Q: A glutamate lies beside a patch of leucines and isoleucines on the target's helices. What protein is this, and what is the binder?

A: The target is the flagellar export chaperone FliS from Periweissella, possibly just one domain of it. The binder is a 76-residue helical minibinder. Every structure and outcome here is a computational prediction, not an assay result.

Q: Here is the target: MMNYQQTNQSYLKNQVMSASPAQLISMLMAGAIKNVKLAQKAIEAEDKPKTHAKILLAQDIILELKYAVNQDVEGSVGPELINLYDYMYEQLVQANINNDSAKLAEVDTLMTDLLVTWKQLEG

And here is the starting binder, our first parent sequence: MSDEEFERRYAAYVELIDEVVERADARYGDDPEAAETRILIALSRLAQIFRRALENGDPDLDPEEIAALLRWLRGD

Predicted complex (target, then binder):
Amino acid sequence: MMNYQQTNQSYLKNQVMSASPAQLISMLMAGAIKNVKLAQKAIEAEDKPKTHAKILLAQDIILELKYAVNQDVEGSVGPELINLYDYMYEQLVQANINNDSAKLAEVDTLMTDLLVTWKQLEG
Amino acid sequence: MSDEEFERRYAAYVELIDEVVERADARYGDDPEAAETRILIALSRLAQIFRRALENGDPDLDPEEIAALLRWLRGD
């Protein structure tokens, strides 16, 4: 009925409201990968402020992923997943300090592998 | 939980979704990736708060968690 209220923000709201808990985790992981890739591009462009900004956004997502483990993930794999998120967070700290694109690429790879695995569990 | 109680919680949840978007847009309106990321994080957290309230039979969404979330969006 009120289609003029549907903007890009309305699209995101609808995605979240219709998402299962597992789909929300996938969306967070994809968002982290996107921001890490933007940081890699910003390093190539020698844009340090943008590099720092995108790293911080990826770190914010990792903190939310950790929160989600504490609320929804149970069993023996929870601590291992937290350790992996902590590792990725620390690599981002070092990448931010040193402008280190190799550490960004490592986080990109780790989160991508995790997302692939997580999507298999969504079903 | 009664239908009236569910409707009240859902209405509160929907209003908070709009406030999340508004606050993120006000702070990050010129940086669409930052706004999108902040909205995604906040809405994910809000969905968990809503689900937890339903599971526990709580009469309201946790006001301390809501306040903390909204402060985080403001940048305080």

Are D18N, D25N, E33G and I41L together expected to increase affinity?

A: No, a large decrease is expected, with no reliable bound structure. In the parent, D18 pairs with target K13, D25 hydrogen-bonds to target Q9, E33 touches target L38, and I41 rests on target D60, I61 and E64. The blame cannot be assigned among them.

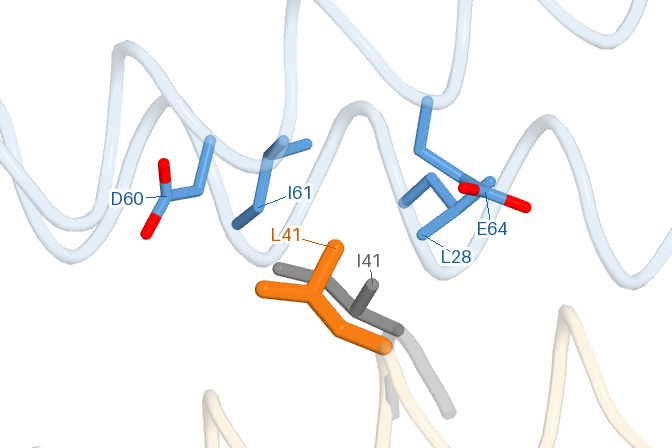
I41L near target D60, I61 and E64, with the old side chain gray, the new one orange and target residues blue. Here and below, any dashes link polar atoms that lie close in one sampled model; the discussion ignores those that don't recur across predictions.

Q: If we make Y10Q, T37S, I41R and S44G, do we lose affinity?

A: Yes, predicted affinity falls sharply, and the binder's placement is again uncertain. Binder T37 and I41 normally cover target L57 and I61. Serine offers less surface and arginine brings charge, which may suit this nonpolar patch poorly.

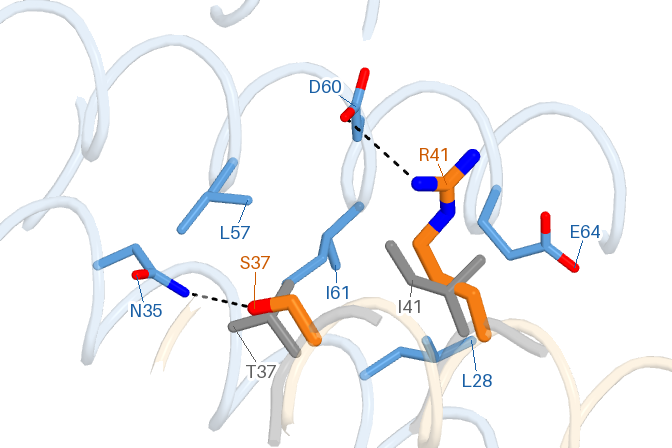
I41R and T37S near target N35, L57, I61 and E64.

Q: Tag the candidate with Y10R, A34S, I41V and A47S: better, worse or tie?

A: Worse, as predicted. The shorter V41 keeps target I61 and E64 but loses D60, while S34 only grazes target L57, which alanine sat against. Thinner packing is a plausible cause.

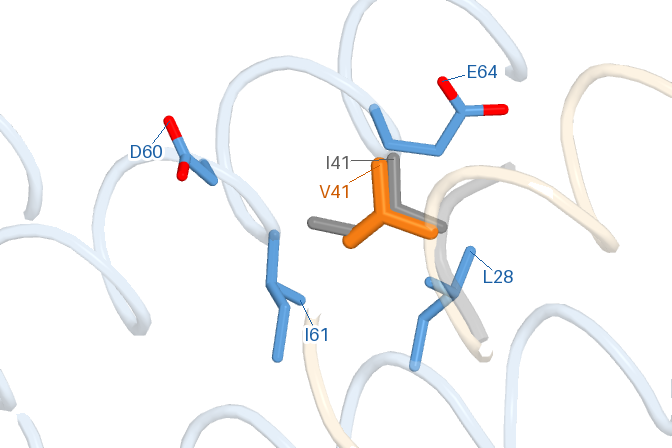
I41V near target D60, I61 and E64.

Q: Would I17A be a gain or a loss for binding?

A: A predicted gain. Alanine still touches target K13 and M17, and binder Y13 and V14 now meet that methionine too. The smaller side chain probably lets the first helix settle around it. I17A joins the parent sequence.

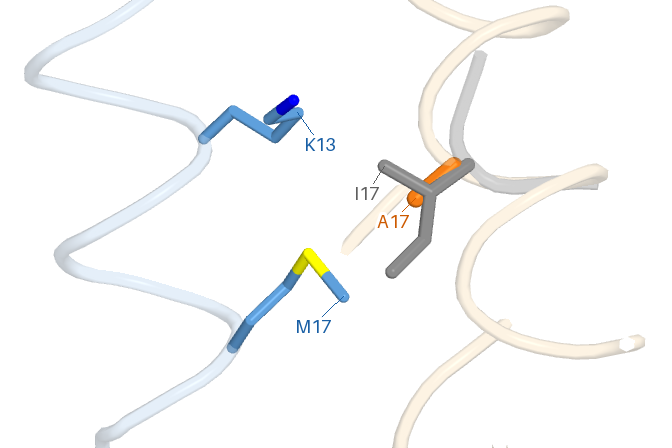
I17A near target K13 and M17.

Q: Is S44L expected to increase affinity?

A: No, a decrease is expected. Serine touches target L28, whereas leucine meets target L24 and E64. Binder R45 and Q48 lose target Y67, and Q48 loses its hydrogen bond to target E64. In this setting, the added bulk seems to disturb its neighbors.

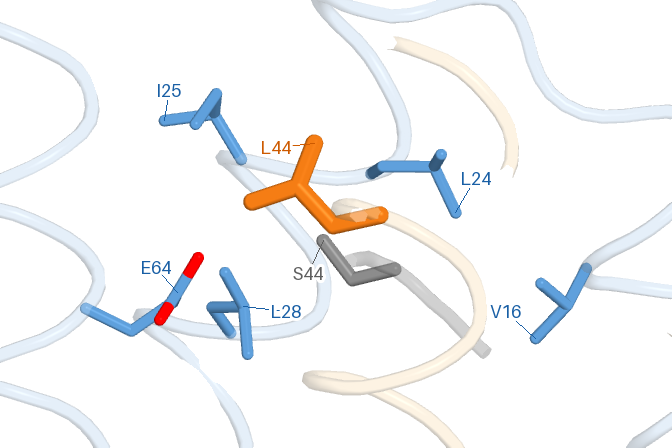
S44L near target L24, L28 and E64.

Q: If we make D25E, R38K, Q48R and L61P, do we lose affinity?

A: No, we are predicted to gain it. Glutamine 48 hydrogen-bonds to target E64, while arginine forms salt bridges with target E64 and D72 and lies along Y67, A68 and Q71. Binder K38 keeps the bridge to target D60, E25 touches target Q9 without the old hydrogen bond, and P61 has no lasting contact. All four carry forward, with credit shared.

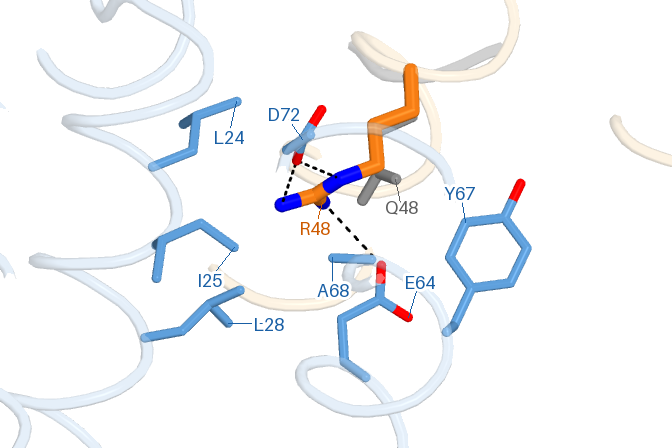
Q48R near target E64, Y67, A68 and D72.

Q: How would you tag I41V, L43D, R45K and E65R?

A: Much worse, by prediction. Binder V41 again loses target D60, and K45 keeps the bridge to target E64 but leaves Y67. Aspartate 43 gives up leucine's packing on target K13 and V16, plausibly because a carboxylate prefers water.

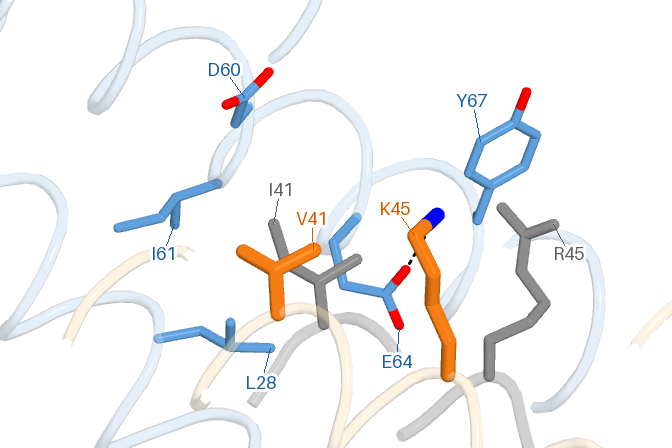
I41V and R45K near target D60, I61, E64 and Y67.

Q: Would Y13F, D18E, E36L and T37I be a gain or a loss?

A: A large predicted loss, with no dependable complex to inspect. Leucine cannot keep binder E36's salt bridge to target K34, nor can isoleucine keep T37's hydrogen bond to target N35. Whether either causes the drop is unresolved.

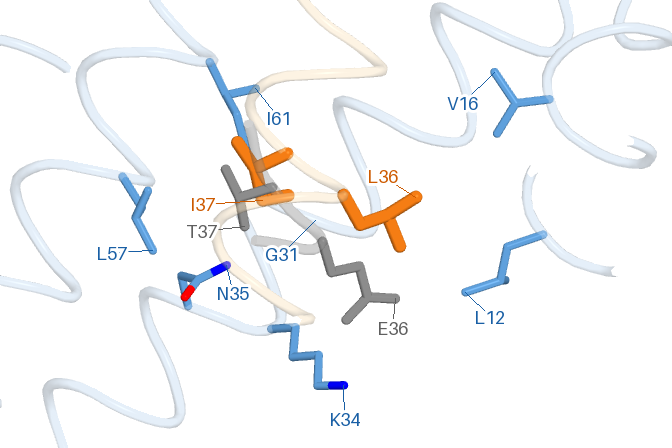
T37I and E36L near target K34, N35, L57 and I61.

Q: Should G29S, L43D, S44Y and R52F increase affinity?

A: No, a decrease is expected. Binder Y44 spreads over target L24, I25 and L28, which serine hardly reaches at best. But F52 trades hydrogen bonds to target Y67 and Q71 for packing on P21 and L24, D43 loses target K13, and S29 loses the backbone bond to target Q5. The new packing apparently does not compensate.

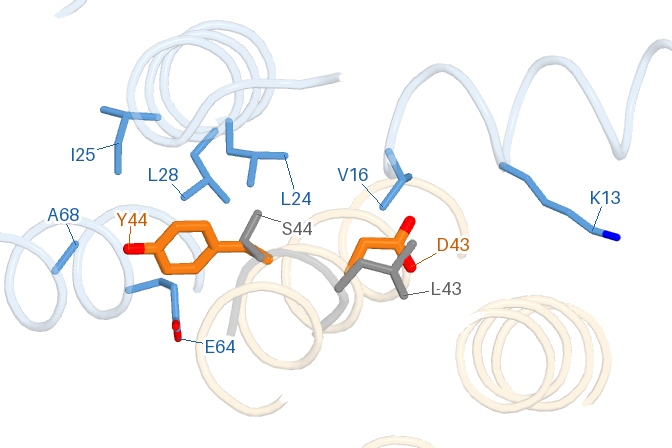
S44Y and L43D near target K13, V16, L24, I25 and L28.

Q: Do we lose affinity with E25K, A34M, E36R and R48A?

A: Yes, predicted affinity falls steeply. Binder R36 puts a positive charge beside target K34, where glutamate made a salt bridge, and A48 abandons the bridges to target E64 and D72. Both plausibly hurt, while K25 and M34 keep their old partners.

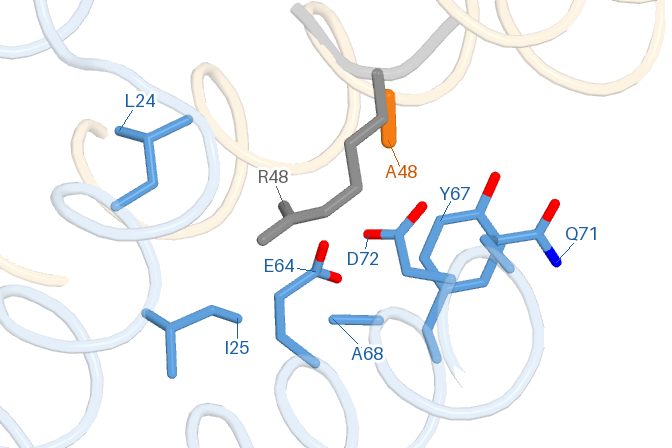
R48A near target E64, Y67 and D72.

Q: Better, worse or tie for Y13F, E25M, A47S and R51N?

A: A predicted tie, so the parent sequence stays. Binder F13 still touches target M17, and M25 adds target Q5 to Q9. Binder N51 drops arginine's bridge to target D72. These changes may be minor, or may cancel.

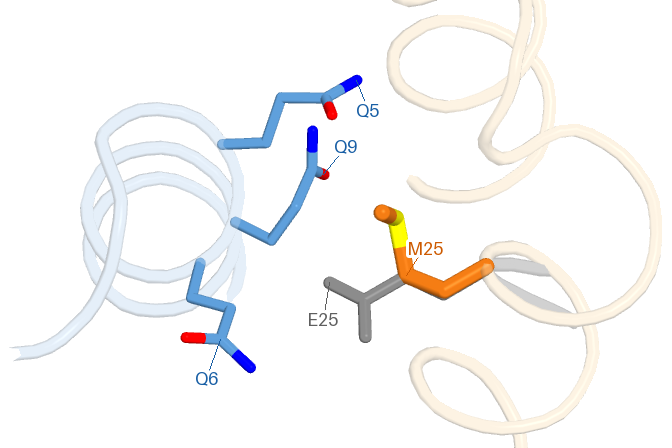
E25M near target Q5 and Q9.

Q: Is R48Q alone a gain or a loss?

A: Neither, in the prediction, and R48 stays. Glutamine gives up the salt bridges but hydrogen-bonds to target E64 and still lies on Y67 and A68. A long polar side chain seems sufficient, so arginine may not explain the earlier gain.

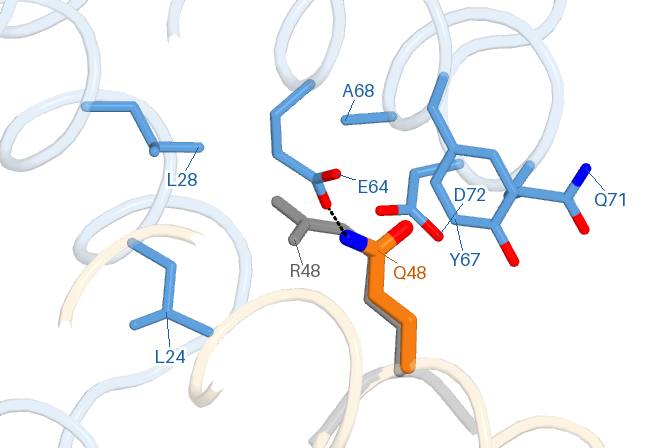
R48Q near target E64, Y67, A68 and D72.

Q: Are D18T, V21A, G29D and R45S expected to increase affinity?

A: No, a large decrease is expected. Binder T18 swaps the salt bridge to target K13 for a hydrogen bond, while A21 and D29 stay in contact. Binder S45 keeps only a backbone-mediated bond to target E64, losing arginine's bridge and its packing on Y67, a likely cost.

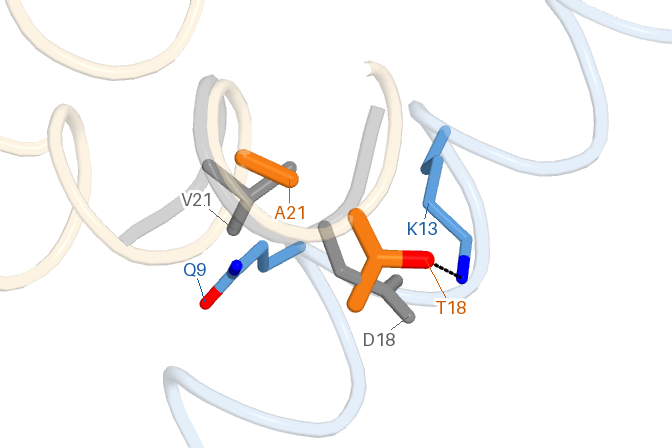
V21A and D18T near target Q9 and K13.

Q: If we make E25M, S44W, R45Q and R51E, do we lose affinity?

A: Yes, modelled affinity falls. Binder W44 covers target L24, I25 and L28, but Q45 and E51 give up the bridges to target E64 and D72, and R48 leaves target Y67 and A68. Crowding and lost positive charge could both contribute.

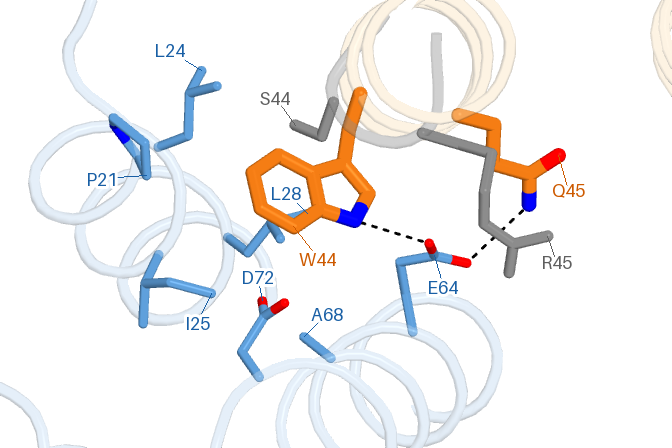
S44W and R45Q near target L24, I25, L28 and E64.

Q: What tag goes on D18Y, P32K, A34Q and L43R?

A: Far worse, as computed. Binder Y18 loses the bridge to target K13, and R43 leaves target K13 and V16 for L24. The binder shifts, losing packing on target Q9 and L12. Charge at position 43 may be a poor match for its largely nonpolar surroundings.

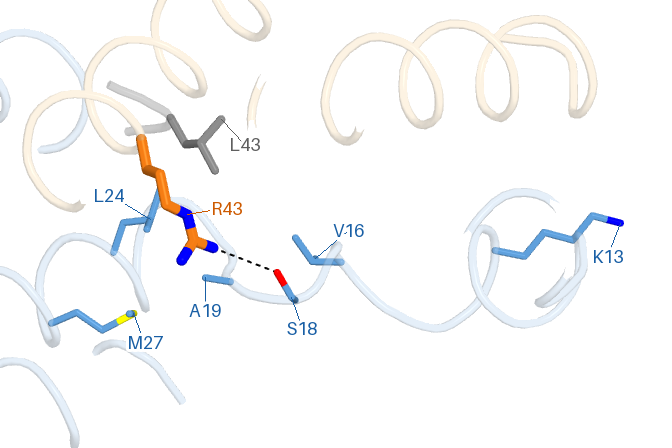
L43R near target K13, V16 and L24.

Q: Would E25Q, A34V, L40K and R51H be a gain or a loss?

A: A heavy predicted loss. Binder L40 sits on target M27 and L28, whereas lysine turns to target L12, perhaps to avoid burying its charge. The salt bridges from binder position 51 to target D72 and from binder D31 to target K54 also disappear.

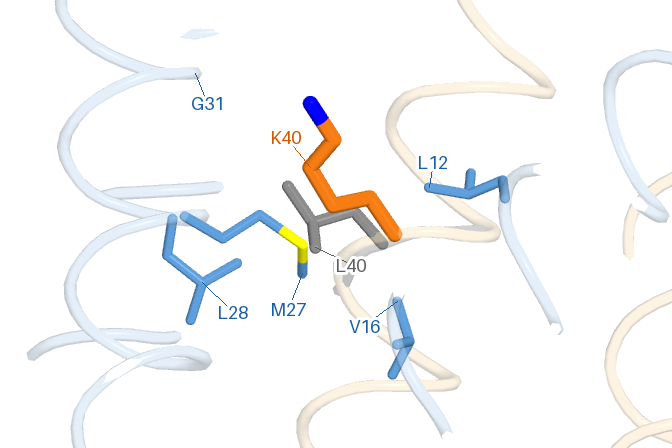
L40K near target L12, M27 and L28.

Q: Are D18E, T37V, S44L and A47H expected to increase affinity?

A: Yes, an increase is expected, and all four enter the parent sequence. Binder V37 keeps target L57 and I61 without threonine's bond to N35, and E18 trades the salt bridge for packing on target K13 and M17. The binder shifts, with L44 on target P21, L24 and I25, and H47 hydrogen-bonding to the backbone of target A19. S44L alone was predicted to hurt, so leucine's fit probably depends on its neighbors and the new placement.

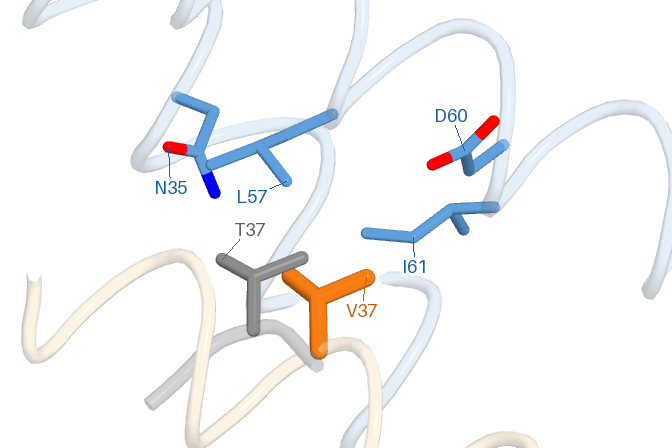
T37V near target N35, L57 and I61.

Q: With E18D, L43F, L44V and H47F, do we lose affinity?

A: Yes, predicted affinity falls a long way, although D18 restores the bridge to target K13. Binder V44 loses target P21 and I25, F43 loses target L24, and F47 has no side-chain donor for the backbone of target A19. The fit around that target loop seems to come undone.

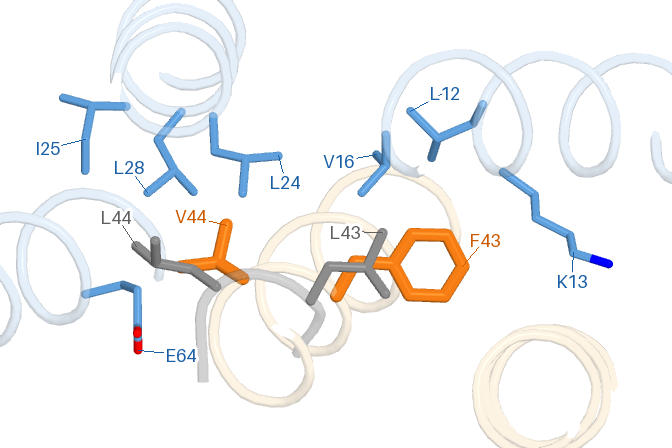
L44V and L43F near target V16, L24, I25 and L28.

Q: How do you tag A17P, E18I, A34E and L43S?

A: Worse, by prediction. Binder P17 only brushes target M17, and proline may distort its helix. Binder S43 keeps target L24 but loses V16, while I18 and E34 retain their partners. Reduced packing is a possible cause.

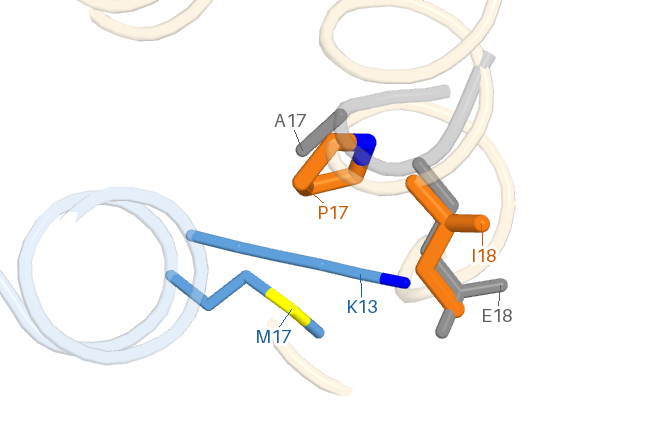
E18I and A17P near target K13 and M17.

Q: Which design is best overall?

A: The one carrying I17A, D18E, D25E, T37V, R38K, S44L, A47H, Q48R and L61P. It is predicted to bind far better than the start, with a confidently modelled interface.

Its sequence is: MSDEEFERRYAAYVELAEEVVERAEARYGDDPEAAEVKILIALLRLHRIFRRALENGDPDPDPEEIAALLRWLRGD

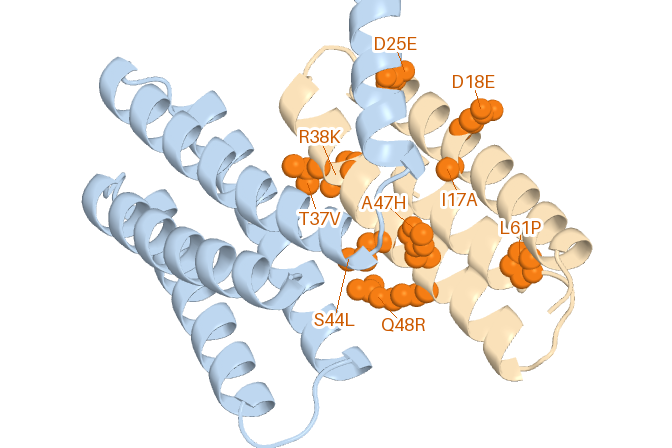
The final complex, with the target pale blue, the binder pale orange and side chains that differ from the start as orange spheres.

Q: What does this target want from a binder?

A: The predictions favor a nonpolar stripe along the binder's second helix: A34 and V37 on target L57, with V37 also on I61, L40 on target M27 and L28, I41 against target D60 and E64, L43 on target V16 and L24, and L44 on target P21, L24 and I25. That leucine is favored only with accompanying changes, including H47, which bonds to the backbone of target A19. On the first helix, a small residue at 17 suits target M17.

Around the stripe, they favor complementary charges: binder D31 and E33 for target K54, E36 for target K34, K38 for target D60, and R45 for target E64. Position 48 accepts arginine or glutamine.

They disfavor charge at binder positions 40, 41 and 43, shorter side chains at 41, 43 and 45, and a positive residue facing target K34. Those warnings come from combined substitutions, so each remains an inference.